# Minibinder substitutions against TraK

The target is TraK, an IncF plasmid conjugative transfer pilus assembly protein from Klebsiella.

Target sequence: MRAQAGQFSWSASWRVPPVRQKAREESNPYESLLVSLNRAVRRGSVPDEYQSVPVTSEVLQVPAGLRATADRVWVGHHLKVVRYSLDNVSLSPRMVRESDFWQPGTRAVMFSTPAGLLTAGGRMQIWVTTSDEGVKR

Starting binder: MKEELLELLKESTFSFAIEDEKEEKSFKEVFGAEVAEARIKEEKNPNGEPVPFIRVAGFSFAN

Computed backbone of the complex, before any changes:
């Protein structure tokens, strides 16, 4: 009957399981969307329903000693991801956390490394996902 | 989806907004509670604004 290795659409026989289909057939789990989106943009891919668009005037407020430069933008229906090159332009190491890049409207922050350490002159990439209106509201 | 998140966290850090307990519950149902154990409370952004309702979804089993 149904093969399911995950979400969907490789097999089409329908006989059960009903609970998920009733409770969230119209829902698009916000968290799953964000994970899927950020995984795709980490690879440089353009997810379905998104477009890669030119960088224009994206600005990210960052802690002192750092400089962020937008270099890629993906735009979907209500979400936008901007990739920034984050440079430590100071003379000393800097530690960053994802909350350093949060502003109202920010929905996700991802770093290109598993740690937030930037040595002097160091660089990493960050992806900041924002919403133009509460996606869930 | 849990496996996709765990793979992402091996090479990256990743945090996203969870604005209330309903969203936190939804996240834990989809990805498992062990992935969302880290919370950052009382964090502020560089403007000094409290970062409300944000939970860091980190990979930290031993912590």
């Amino acid at each position: 009957m149904r093969a399911q290795a995950g979400q969907f659409s490789w097999s089409a026989s329908w006989r059960v399981p009903p609970v998920r289909q009733k409770a969230r057939e119209e829902s698009n789990p916000y968290e799953s969307l964000l994970v899927s989106l950020n995984r795709a943009v980490r690879r440089g891919s353009v997810p379905d329903e998104y477009q890669s668009v030119p960088v224009t005037s994206e600005v990210l407020q960052v802690p002192a000693g750092l400089r962020a430069t937008a270099d890629r933008v993906w735009v979907g229906h209500h979400l936008k991801v901007v990739r920034y090159s984050l440079d430590n332009v100071s003379l000393s190491p800097r530690m960053v956390r994802e909350s350093d890049f949060w502003q109202p409207g920010t929905r996700a922050v991802m770093f290109s490394t598993p740690a937030g350490l930037l040595t002097a002159g160091g660089r990493m990439q960050i992806w900041v996902t924002t919403s133009d209106e509460g996606v869930k509201r | 989806m849990k496996e996709e998140l765990l793979e992402l966290l091996k090479e990256s850090t990743f945090s996203f907004a969870i604005e209330d307990e309903k969203e936190e519950k939804s996240f834990k149902e989809v990805f498992g509670a062990e992935v969302a154990e880290a919370r950052i409370k009382e964090e502020k952004n560089p403007n000094g604004e409290p970062v409300p309702f944000i939970r860091v979804a980190g990979f930290s089993f031993a912590n």

All structures and binding effects here are predicted, not measured.

## Mutant 1

Q: The starting binder is the first reference. Its E11 pairs with target R42, F16 touches target E31, L34 and A108, F27 meets target E31, and I54 meets target W102. How would binding shift with E to P at position 11, F to Y at 16 and 27, and I to L at 54?

A: It would likely weaken greatly, and no reliable pose emerges. Proline may distort the first helix while removing a salt bridge.

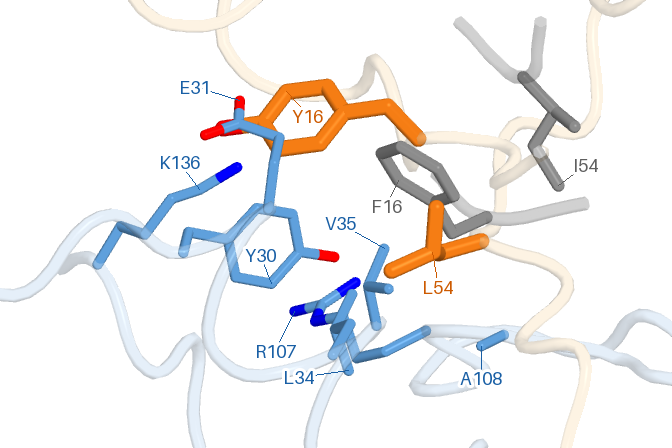
F to Y at 16 and I to L at 54, overlaid near target L34 and A108, with old side chains gray, new ones orange and target residues blue. Here and below, any dashes link polar atoms that lie close in one sampled model; the description keeps to bonds found in a majority of the models.

## Mutant 2

Q: Binder E23 grazes target Y30 and E31, while binder F31 touches target E31 and V35. Does a mutant with F to W at position 16, E to Y at 23, F to S at 31 and I to M at 54 outperform the reference?

A: No, it is predicted to underperform badly. Its placement is uncertain, but tryptophan may crowd the interface and serine offers little hydrophobic surface.

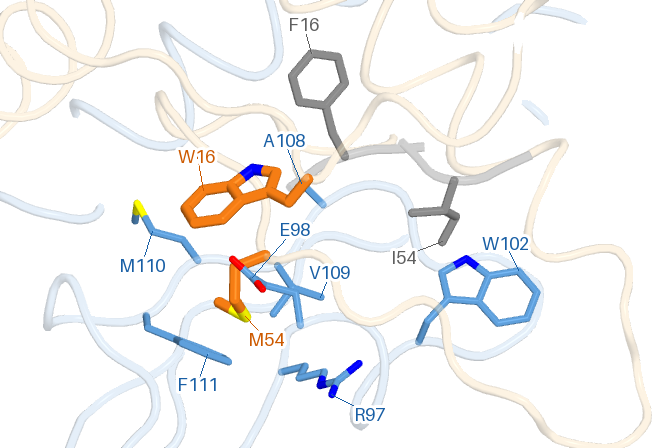
F to W at 16 and I to M at 54, overlaid near target W102 and A108.

## Mutant 3

Q: Binder L8 touches target M110, F14 covers target L34, V35, N38, A108 and M110, and S26 grazes target E31. Do L to E at position 8, F to Q at 14, F to K at 16 and S to Y at 26 favour binding or disfavour it?

A: They are predicted to disfavour it, leaving no dependable pose. Polar side chains probably suit this largely hydrophobic patch poorly.

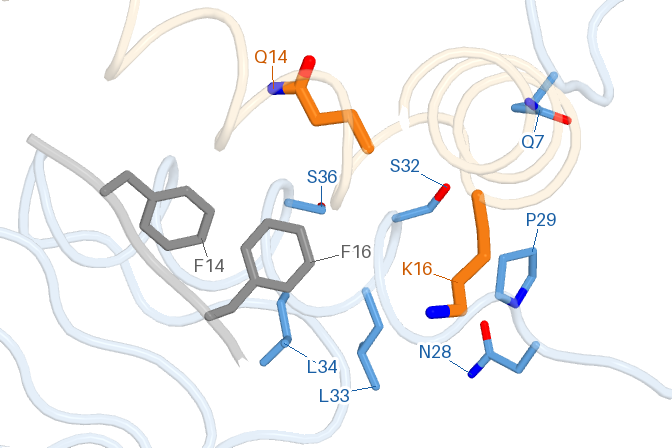
F to Q at 14 and F to K at 16, overlaid near target L33 and L34.

## Mutant 4

Q: Binder A17 hydrogen-bonds through its backbone to target Y30 and R107. Is binding better with A to Y at position 17 and F to S at 31?

A: No, it is modelled as far worse, with no clear placement. Serine at 31 recurs from mutant 2, but neither mutant isolates it.

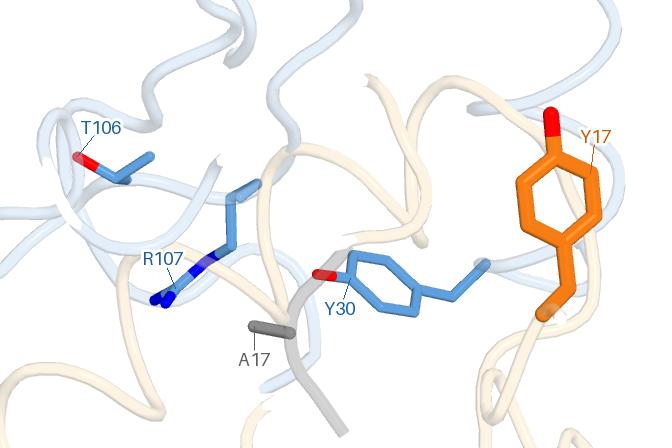
A to Y at 17, overlaid near target Y30, T106 and R107.

## Mutant 5

Q: Binder F14 spans the target's helix and strand, from L34 to M110. Does F to I at position 14 disrupt association?

A: No, predicted association improves, making this the reference. I14 keeps only target N38 and M110, and binder E4 gains a hydrogen bond to target S36. Isoleucine may help by staying hydrophobic while favouring a strand conformation.

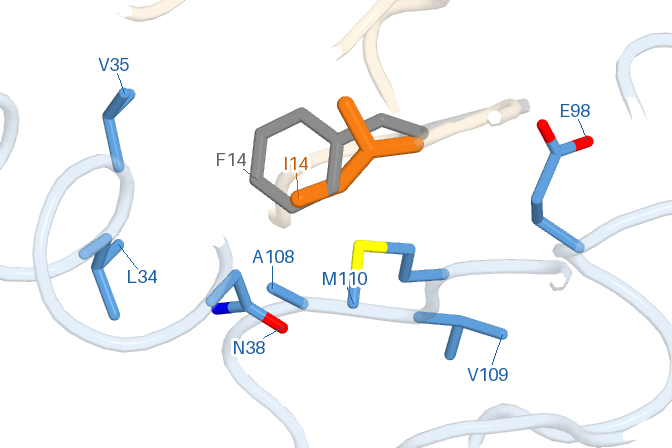
F to I at 14, beside target L34, N38 and M110.

## Mutant 6

Q: Binder T13 touches target E98 and F111 and hydrogen-bonds to the target backbone. How would binding shift with T to K at position 13?

A: It would probably not shift, so the reference stays. K13 keeps the backbone pairing and forms a salt bridge with target E98, perhaps merely offsetting threonine's lost side-chain hydrogen bonds.

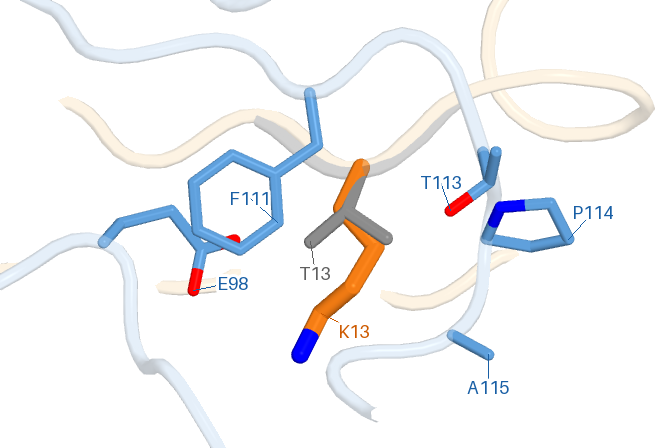
T to K at 13, beside target E98, F111 and P114.

## Mutant 7

Q: Binder E4 bonds with target S36 and R39, L5 touches target V35, P52 touches target W102, and D20 has no steady partner. Does a mutant with E to Q at position 4, L to Q at 5, D to E at 20 and P to F at 52 outperform the reference?

A: No, its computed binding is far poorer, and no trustworthy pose appears. Removing both a charge and a hydrophobic contact may loosen the first helix's hold.

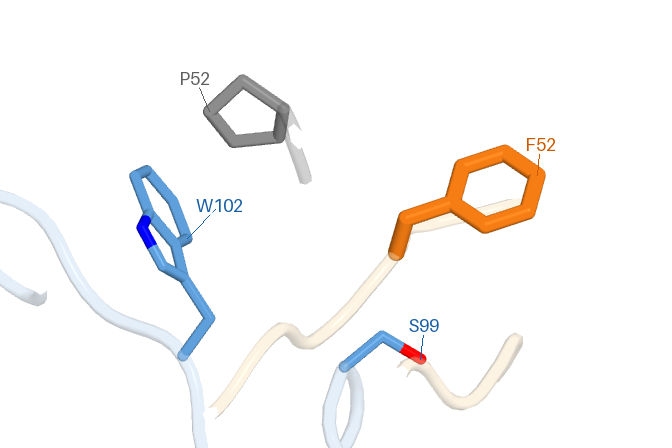
P to F at 52, overlaid near target S99 and W102.

## Mutant 8

Q: Binder V30 rests against target N28, and binder P52 against target W102. Do V to K at position 30 and P to K at 52 favour binding or disfavour it?

A: They are predicted to favour it, and both enter the reference. K30 lies against target E31, while K52 has no lasting contact. Lysine may complement that acidic spot, though neither substitution is tested alone.

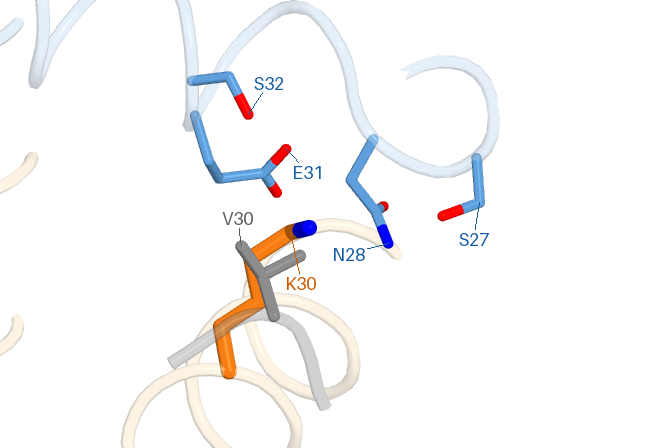
V to K at 30, beside target N28 and E31.

## Mutant 9

Q: Binder T13 now holds only its backbone pairing with target F111, and binder I54 lacks steady contact. Is binding better with T to R at position 13 and I to L at 54?

A: No, it is predicted to be about the same, and neither is kept. R13 forms a salt bridge with target E98 and touches target F111 and P114, while L54 finds no partner. Added contacts do not guarantee a gain.

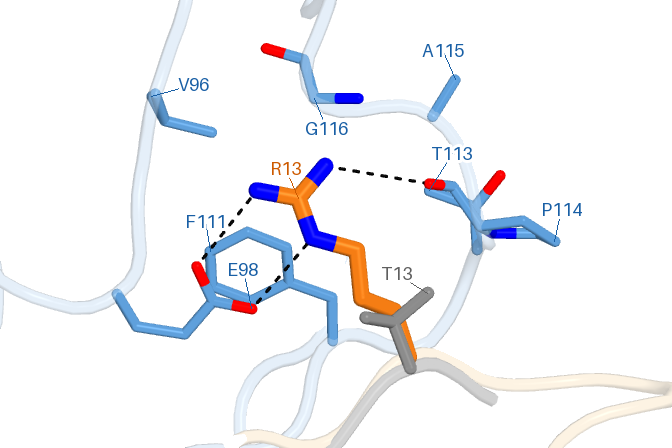
T to R at 13, beside target E98, F111 and P114.

## Mutant 10

Q: Binder M1 touches target S32 and V35, and binder I14 touches target N38 and M110. Do M to Y at position 1 and I to D at 14 disrupt association?

A: Yes, modelled association is severely disrupted, with no convincing pose. Burying a charge against target M110 is a plausible cost.

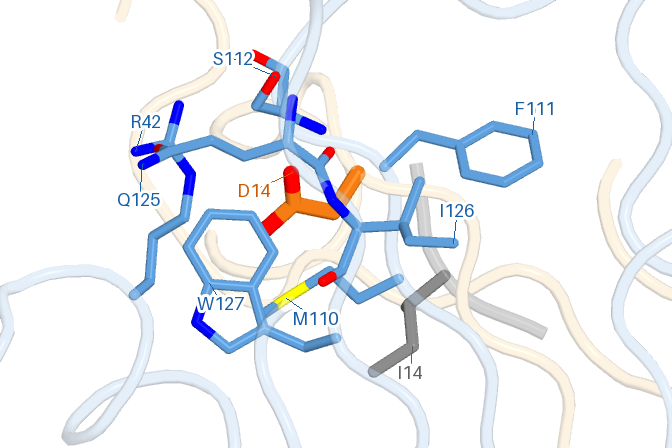
I to D at 14, overlaid near target R42, M110 and W127.

## Mutant 11

Q: Binder T13 pairs with the backbone of target F111, while binder V35, in a loop, has no steady partner. How would binding shift with T to R at position 13 and V to I at 35?

A: It would probably strengthen, and this becomes the reference. R13 repeats its contacts from mutant 9 and adds a hydrogen bond to the backbone of target P114. I35 makes no lasting contact, yet the contrast with mutant 9 suggests that the accompanying substitution matters.

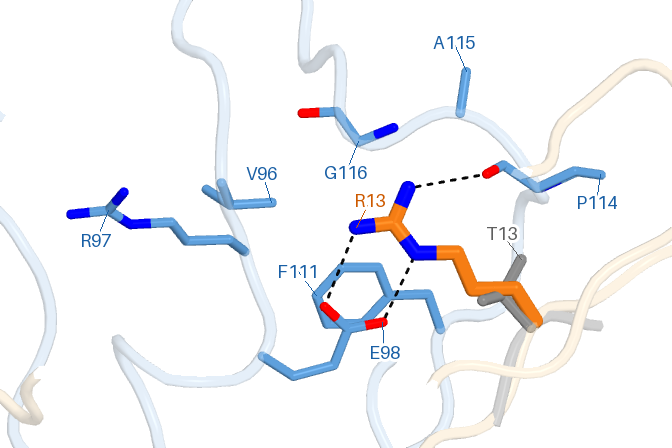
T to R at 13, beside target R97, E98, F111 and P114.

## Mutant 12

Q: Binder S12, just before the first strand, hydrogen-bonds to target R42 and touches target M110. Does a mutant with S to N at position 12 and I to L at the unengaged position 54 outperform the reference?

A: No, it is expected to underperform. N12 keeps both partners, but binder N45 loses its hydrogen bond to target W102, and binder E43 its salt bridge to target R97. These distant losses may contribute.

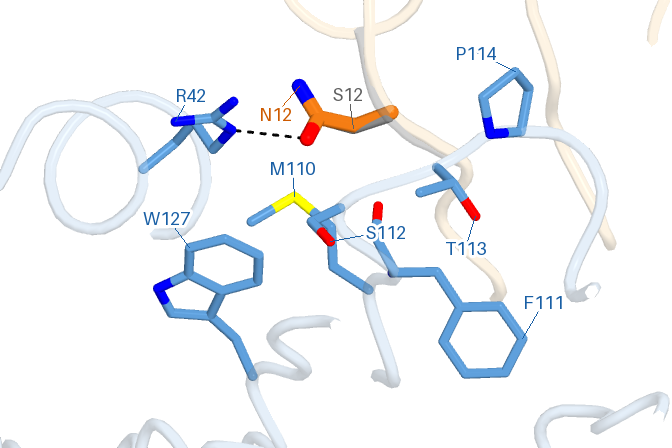
S to N at 12, beside target R42 and M110.

## Mutant 13

Q: Binder S12 still engages target R42 and M110. Does S to N at position 12 alone favour binding or disfavour it?

A: It strongly disfavours predicted binding. The pose shifts, N12 has no steady contact, and binder M1 leaves target S32 and V35. Asparagine seems poorly accommodated in this particular background.

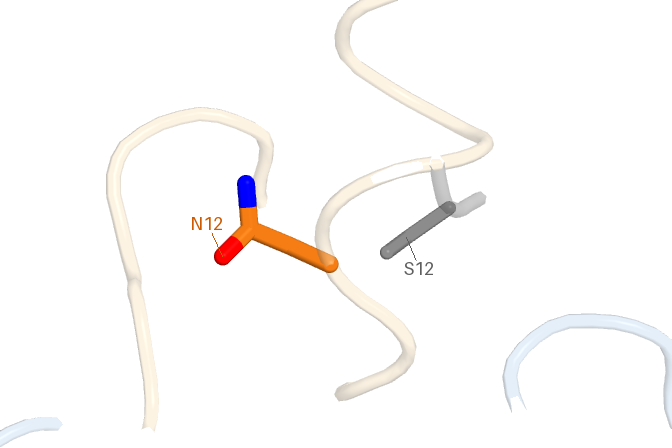
S to N at 12, with the old binder laid onto the new pose and no target residue close enough to draw.

## Mutant 14

Q: Unlike S12, binder strand residues R39, P50 and A57 have no steady target partners. Is binding better with S to N at position 12, R to T at 39, P to I at 50 and A to S at 57?

A: Yes, it is predicted to be better, and all four enter the reference. N12 engages target R42 and M110 as in mutant 12, while the others remain unengaged. Contacts do not explain the reversal; the three companions may act through the binder's fold.

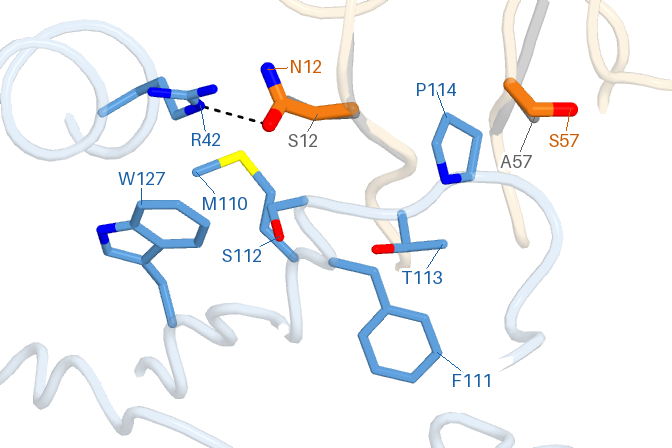
S to N at 12 and A to S at 57, with target R42 and M110.

## Mutant 15

Q: Binder R13 and S15 both bond to target E98, and their backbones pair with target F111 and V109 respectively. Do R to N at position 13 and S to D at 15 disrupt association?

A: Yes, computed association suffers greatly, and the pose is unresolved. The pair removes a positive charge and adds a negative one near target E98, probably causing repulsion.

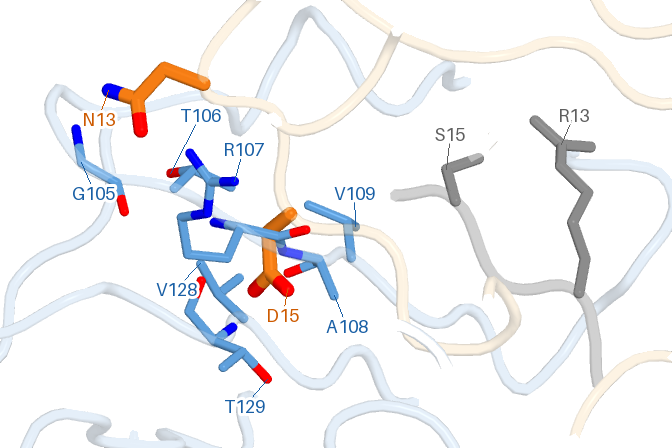
R to N at 13 and S to D at 15, overlaid near target R107, A108 and V109.

## Mutant 16

Q: Binder I14 touches target N38 and M110, and binder F16 touches target L34, V35 and A108. How would binding shift with I to K at position 14 and F to M at 16?

A: It would likely weaken sharply, with no reliable placement. Lysine may resist burial here, and methionine may fill the ring's space poorly.

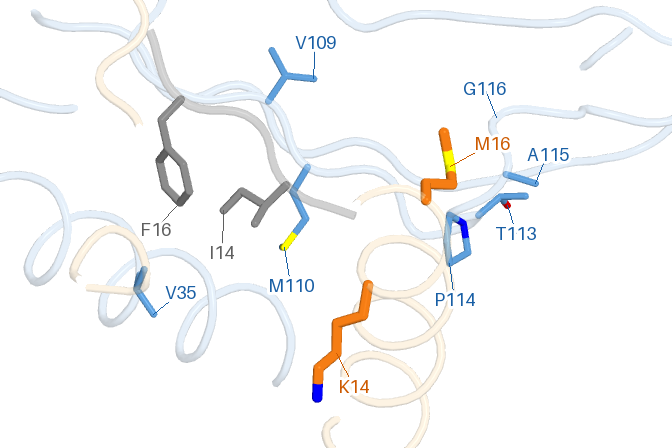
I to K at 14 and F to M at 16, overlaid near target V35, V109 and M110.

## What the predictions favour

Mutant 14 is the best overall, with a confidently modelled interface and far better predicted binding than the starting binder.

Final binder: MKEELLELLKENRISFAIEDEKEEKSFKEKFGAEIAEATIKEEKNPNGEIVKFIRVSGFSFAN

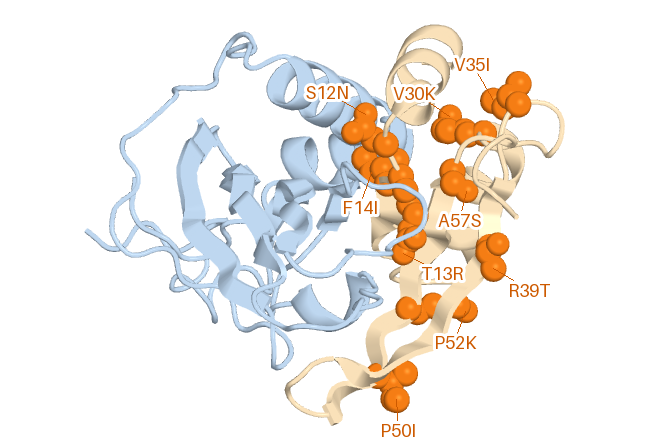
The final complex, with the target pale blue, the binder pale orange and side chains that differ from the start as orange spheres.

The predictions favour a binder strand, positions 13 to 17, paired with the backbone of target R107, V109 and F111. Its hydrophobic side suits isoleucine at 14 and phenylalanine at 16, facing target L34, V35, A108 and M110. Its other side suits arginine at 13 and serine at 15 beside target E98, although a salt bridge alone brings no clear gain.

Around this strand, the favoured binder keeps acidic E4, E7 and E11 against target R39, R42 and R43, and leucines at 5 and 8 against target V35 and M110. Binder N45, V51 and F53 meet target W102. Asparagine at 12 is favoured only alongside the substitutions at 39, 50 and 57.

The predictions argue against polar or charged residues at binder position 14, replacing F16, proline at 11, aspartate at 15 and serine at 31. Each of these cautions is an inference from mutants carrying several substitutions.